# Recognition of a DUF4369 domain by a minibinder

A tyrosine on one of the target's strands lay where a strand and a helix of the binder came together. The target was a DUF4369 domain-containing protein from Bacteroidota, and the binder was a 93-residue miniprotein. All structures and binding effects described here were computed, and none was measured.

Target sequence: MKKFAMLFCTALSVCCAYSQINFTGYLTDEKNDKLKDVTINVYDQNELISTEIVSKKFSYDLSVNTYYTLELVKDGFFTKRIAISTFGAKNSTEPFLFAVEMLMKQQGKDNLDTDFPSALIEYQKNKQCFSYNASYAKNIKKEQEEVLVNQNK

Starting design: EEEEEEFGLKKKNFPLGSVEGVYMLRASPKYRRAIAVLFDKVFDKDDDEDEEDKELEKLVKKFLDALKKGDKKKIAKLLKIMLKKYKKYVEDQ

Structure prediction before any mutation:
């Protein structure tokens, strides 16, 4: 007996497929034109788990019960970070579709702090769907305004 | 307004508050599928393939513009058109 190690690998692959939610994004600029050659770095909490150059569209199957950050980078554009919390999401949650608008840097104006996510997408149990966290968006906008005032002294 | 409810454009299903540059494409399940299929057709192709693709691209750009402006009447009108196009694709299968 024998070669049972090969069987274990196959079984593990099947088990991993049950706990993922699809997130599909469509990449545009401010004129709603499709963007090419966008680098997307995917972080699971603080760990970089994927780097990929995509054009026009991206799709990720993200595991439930963790925290992701998507970092979208393109030359001449402000880096955009999108936080996605999958905590509390059910296995049967429908795919989340969204459009992402990237902002082109203006000549001489690149003060925008992009280190923190500009949006938090989370599962809302009372609505049984993913949605934006409105309080987070408001707080981040307030923080950005304070940074800009301090830099323009 | 009744069309807005039929298409799932109530505020809980279609948040109008802006999150800078991130727009949910959420509607009722049947419109969500139509959105996914038509957006994929536009975003999977390179530009200028044929005249029908150009018309679909214009439709998707108008829809995105309406989302950004929060124009609920235009969103509902465009969703109806998108659902018609999606049904033709399913019907041809």
């Amino acid at each position: 007996m024998k070669k049972f190690a090969m069987l274990f690998c196959t079984a593990l692959s099947v088990c991993c497929a049950y706990s993922q939610i699809n997130f599909t994004g469509y990449l545009t600029d401010e004129k709603n034109d499709k963007l090419k050659d966008v680098t997307i770095n995917v972080y699971d909490q603080n760990e970089l788990i994927s780097t990929e150059i995509v054009s026009k569209k991206f799709s990720y199957d993200l595991s439930v019960n963790t925290y992701y950050t998507l970092e979208l980078v393109k030359d001449g554009f402000f880096t955009k970070r999108i936080a996605i919390s999958t905590f509390g999401a059910k296995n049967s949650t429908e795919p989340f579709l969204f459009a992402v608008e990237m902002l082109m840097k203006q000549q001489g104006k690149d003060n925008l702090d992009t280190d923190f996510p500009s949006a938090l997408i989370e599962y809302q149990k009372n609505k049984q769907c993913f949605s934006y966290n409105a309080s987070y968006a408001k707080n981040i906008k307030k923080e950005q305004e304070e940074v800009l005032v301090n830099q323009n002294k | 307004e009744e069309e807005e409810e039929e298409f799932g454009l109530k505020k809980k299903n279609f948040p109008l508050g802006s999150v800078e540059g991130v727009y949910m494409l959420r509607a009722s399940p049947k419109y969500r599928r139509a959105i996914a299929v038509l957006f994929d057709k536009v975003f999977d192709k390179d530009d200028d393939e044929d005249e029908e693709d150009k018309e679909l691209e214009k439709l998707v750009k108008k829809f995105l513009d309406a989302l950004k402006k929060g124009d609920k009447k235009k969103i509902a009108k465009l969703l109806k058109i998108m659902l018609k196009k999606y049904k033709k694709y399913v019907e041809d299968q």

The binder's second strand paired with target L97 and A99, its first helix covered the tyrosine, target Y26, and its second helix met the loop around target N32. Each mutant was made from the working design, the best so far. Replacements always refer to the binder.

## The first helix and the paired strand

In G21Q/R32M/D40E/D44Y, the original G21 had shared a backbone hydrogen bond with target E101, R32 had paired with target E94, and both aspartates with target K57; D40 had also bonded to Y26. The mutant was probably a worse binder. Q21 gained contacts with target K80 and L103, but two salt bridges and the bond to Y26 disappeared, perhaps outweighing that gain.

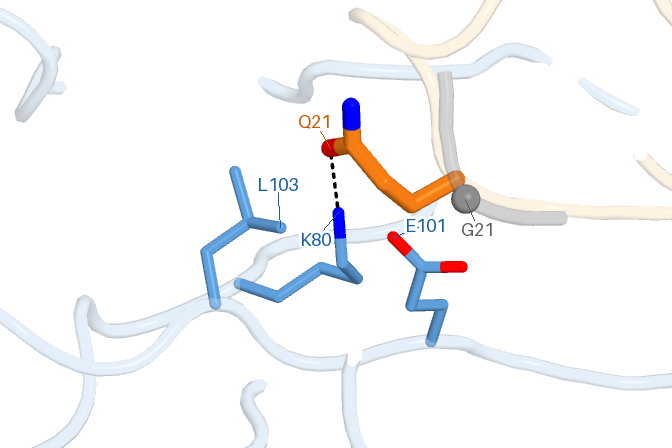
G21Q beside target K80, E101 and L103, with the old side chain gray, the new one orange and target residues blue. Throughout, dashed lines are the polar contacts of just the one model drawn; the text follows the consensus of the predictions, so the two can differ.

F43W/K45Y changed a ring resting on target Y26, T28, K34 and K56, and a residue whose backbone bonded to those lysines. Predicted affinity showed no real departure from the working design, which was retained. W43 kept most of the packing and bonded to the target backbone, suggesting room for another large aromatic.

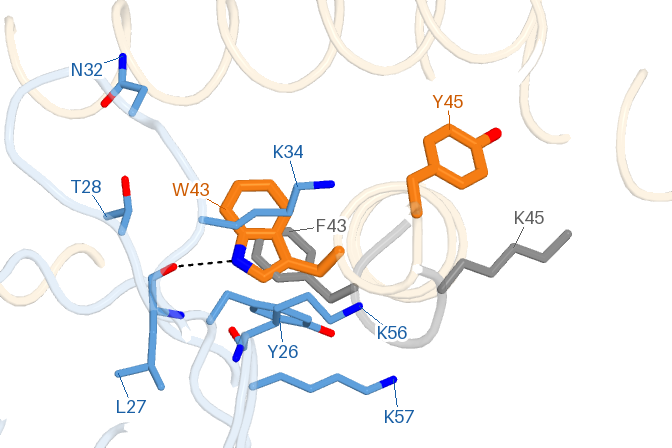
F43W/K45Y with target Y26, T28, K34, K56 and their neighbors.

Y23M/L64E replaced a tyrosine bonded to target A99, E101 and Y132, and a leucine lying against target N32. Against the working design, it lost heavily on predicted affinity. No reliable bound arrangement emerged, so the cause remained unclear.

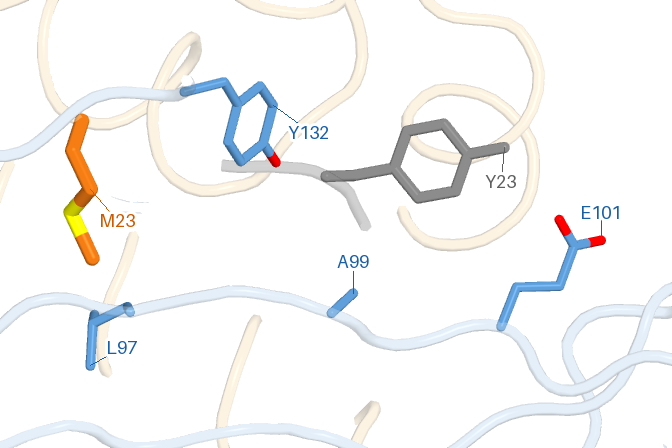
Y23M laid onto the earlier design's pose, near target L97, A99, E101 and Y132.

L25Y/D40P altered a leucine touching target Y26, L97 and F98, and the aspartate bridging Y26 and K57. This was probably a far worse binder, and the complex could not be modelled with confidence. Proline may have disrupted the helix, or the tyrosine hydroxyl may have suited the nonpolar patch poorly.

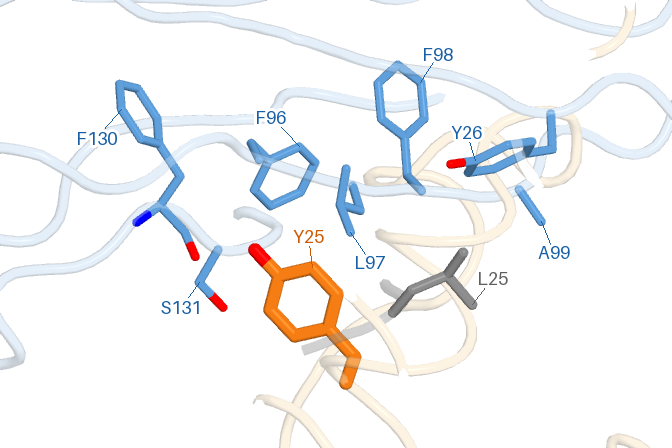
L25Y laid onto the earlier design's pose, near target Y26, L97 and F98.

D40M/F43Q changed two residues that had both contacted target Y26. Predicted affinity declined steeply. M40 only grazed the target, and Q43 no longer packed on target T28 or K34. Losing both a polar anchor and a broad ring was the likely cost.

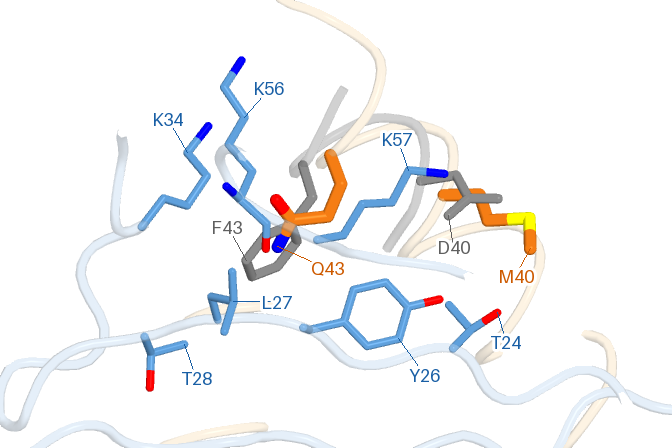
D40M/F43Q with target Y26, T28, K34 and K57.

E20G/D40N replaced the same aspartate and a loop glutamate whose backbone had bonded to target K80. The mutant won on predicted affinity and became the working design. G20 added a backbone bond to target S118, while N40 hydrogen-bonded to both Y26 and K57. Glycine's flexibility may have helped the loop settle, and position 40 apparently did not need a charge.

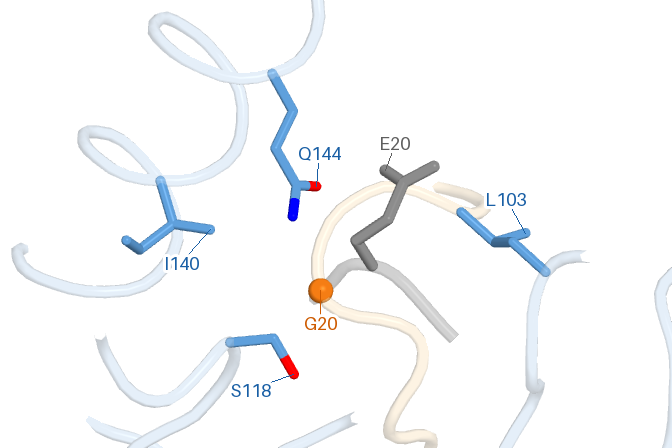
E20G near target L103, S118, I140 and Q144.

## The tyrosine patch and its flanking loops

In R26D/F43L/L64S/K68M, binder R26 had lightly touched target C129, F43 had covered the tyrosine patch, L64 had met target N32, and K68 had bonded to N32 and E101. The result was probably a much worse binder. L43 lost target T28, and M68 could form neither lysine's hydrogen bonds nor its salt bridge. Either loss could have mattered.

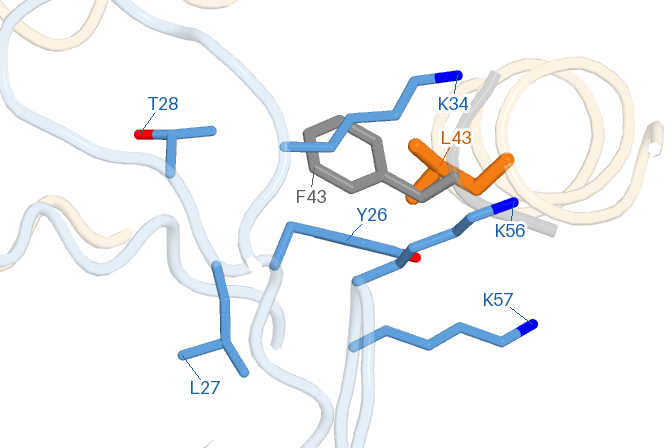
F43L among target Y26, T28, K34 and K56.

Y23T/L25F changed strand residues whose backbones paired with target A99 and L97, the leucine also packing on Y26 and F98. Predicted affinity stayed about level, and the pair was set aside. Both backbone bonds survived and F25 reached target A99. Since strand pairing uses the main chain, it plausibly tolerated the new side chains.

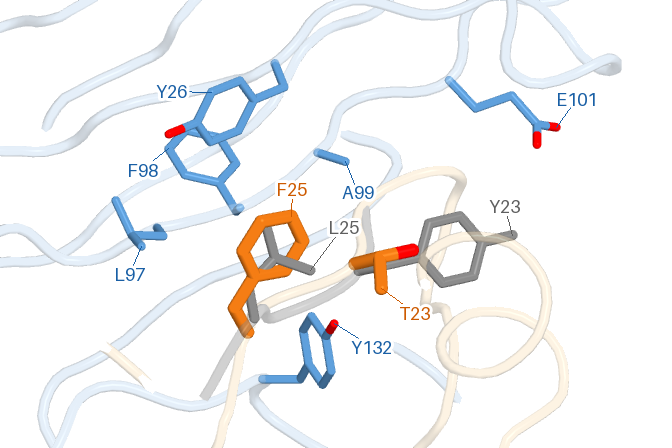
Y23T/L25F beside target Y26, L97, F98 and A99.

F43M/D46L removed the ring over target Y26 and a salt bridge to target K56. It lost by a wide margin on predicted affinity. M43 packed only on Y26 and K57, L46 made little contact, and binder L25 came away from target L97, suggesting that the disturbance spread to the strand.

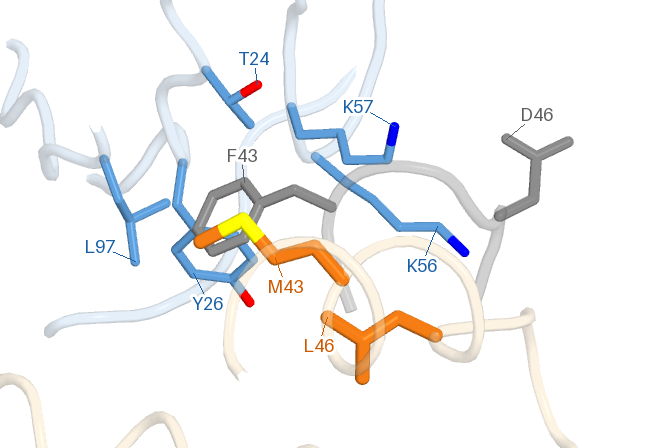
F43M/D46L with target Y26, K56, K57 and L97, the old binder laid onto the new pose.

F43I/L64K replaced that ring and the leucine against target N32. It was probably a far weaker binder. I43 packed only on target Y26 and K56. Although K64 bonded to N32, binder K61 and K68 lost contacts with that loop, perhaps because three lysines crowded together.

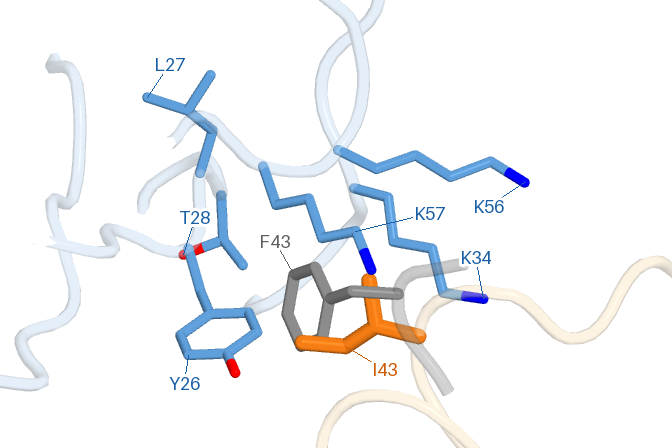
F43I among target Y26, T28, K34 and K56.

G20F/D46G changed the glycine bonded to target K80 and S118, and the aspartate paired with target K56. Predicted affinity fell sharply. The binder shifted, G21 lost its backbone bond to target E101, and V22 left target I82 and A119. A bulky ring may not have fitted the loop, though the missing salt bridge could also have contributed.

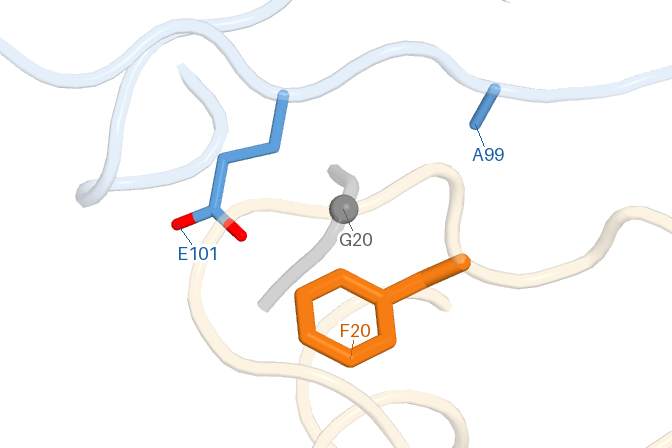
G20F near target A99 and E101, the old binder laid onto the new pose.

## The hairpin and the helix beside it

P15S/Y23T/L25F/R26H combined the earlier strand pair with changes at two residues that had only brushed target Y132 and C129, respectively. It beat the working design on predicted affinity and took its place. S15 bonded to target S131, H26 packed on target F96 and C129, and F25 spread over Y26, L97, F98 and A99, though without its backbone bond. Because Y23T/L25F alone had been neutral, the gain probably depended on one or both added replacements.

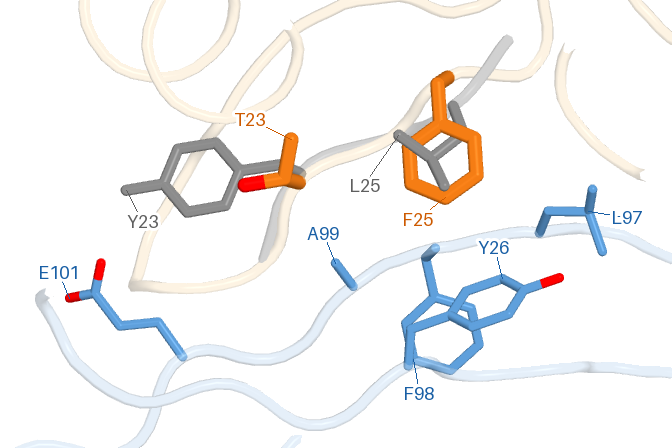
Y23T/L25F with target Y26, L97, F98, A99 and E101.

E4Y/F43E changed a residue with no lasting target contact and the ring over target Y26. This was probably a much poorer binder. Y4 stayed clear of the target, and E43 reached target K34, K56 and K57 without forming a salt bridge, while binder S15 lost its bond to S131. Charge seemed a poor substitute for aromatic surface.

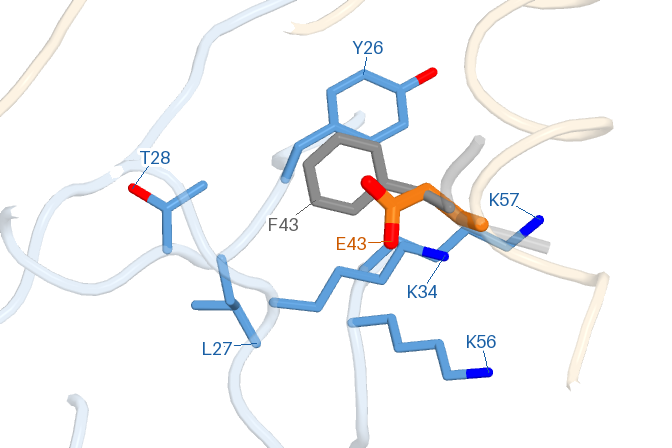
F43E among target Y26, K34, K56 and K57.

M24I/R32Q replaced a methionine against target F96, S131 and Y132, and the arginine paired with target E94. Predicted affinity was essentially unchanged, so neither was kept. I24 held the same neighbors while the salt bridge vanished, suggesting that the bridge was dispensable or its loss offset.

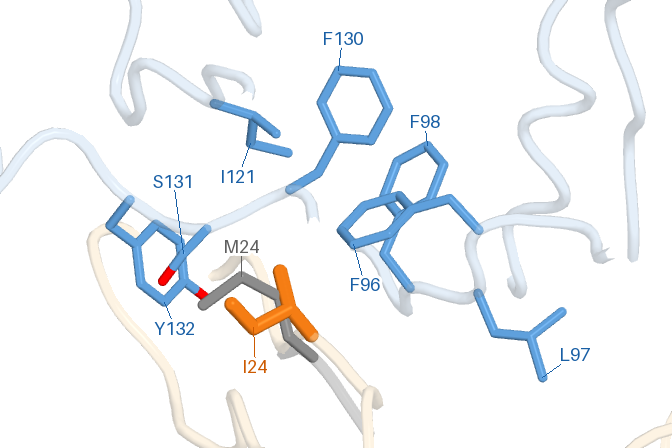
M24I beside target F96, S131 and Y132.

F14M/M24T changed that methionine and a phenylalanine at the fringe of target K127 and C129. It won on predicted affinity and was carried forward. M14 remained peripheral, T24 packed on target F96 and Y132, and binder V22 gained target I121. Threonine's preference for strands may have helped, but the contacts did not clearly explain the gain.

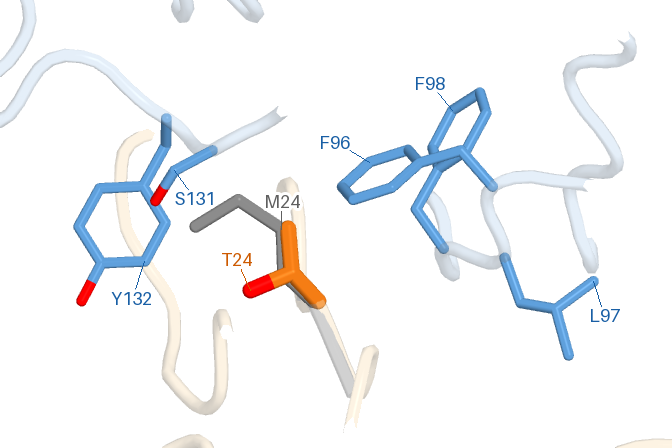
M24T beside target F96, S131 and Y132.

## The whole interface

The best design carried F14M/P15S/E20G/Y23T/M24T/L25F/R26H/D40N. It was predicted to bind far better than the start, with a confidently modelled interface.

Final design: EEEEEEFGLKKKNMSLGSVGGVTTFHASPKYRRAIAVLFNKVFDKDDDEDEEDKELEKLVKKFLDALKKGDKKKIAKLLKIMLKKYKKYVEDQ

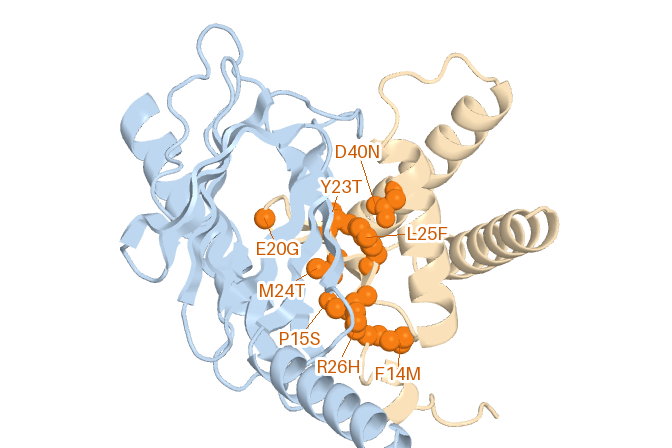
The final complex, with the target pale blue, the binder pale orange and side chains that differ from the start as orange spheres.

The predictions favored a large aromatic at binder position 43 over target Y26, and a short hydrogen-bonding residue at 40, such as asparagine, between Y26 and K57. They also favored a strand paired with target A99 and E101, entered through glycine at 20, with valine at 22 and leucine or phenylalanine at 25 on the nonpolar surface. Serine at 15, threonine at 23 and 24, and histidine at 26 suited the hairpin. Around the edges, the better designs kept D44 and D46 opposite target lysines, L64 against target N32, and K68 paired with target E101.

The predictions argued against nonaromatic residues at 43, proline or methionine at 40, bulk at 20, polar residues at 64, and removing the acid at 46. Every mutant combined replacements, however, so each preference remained an inference.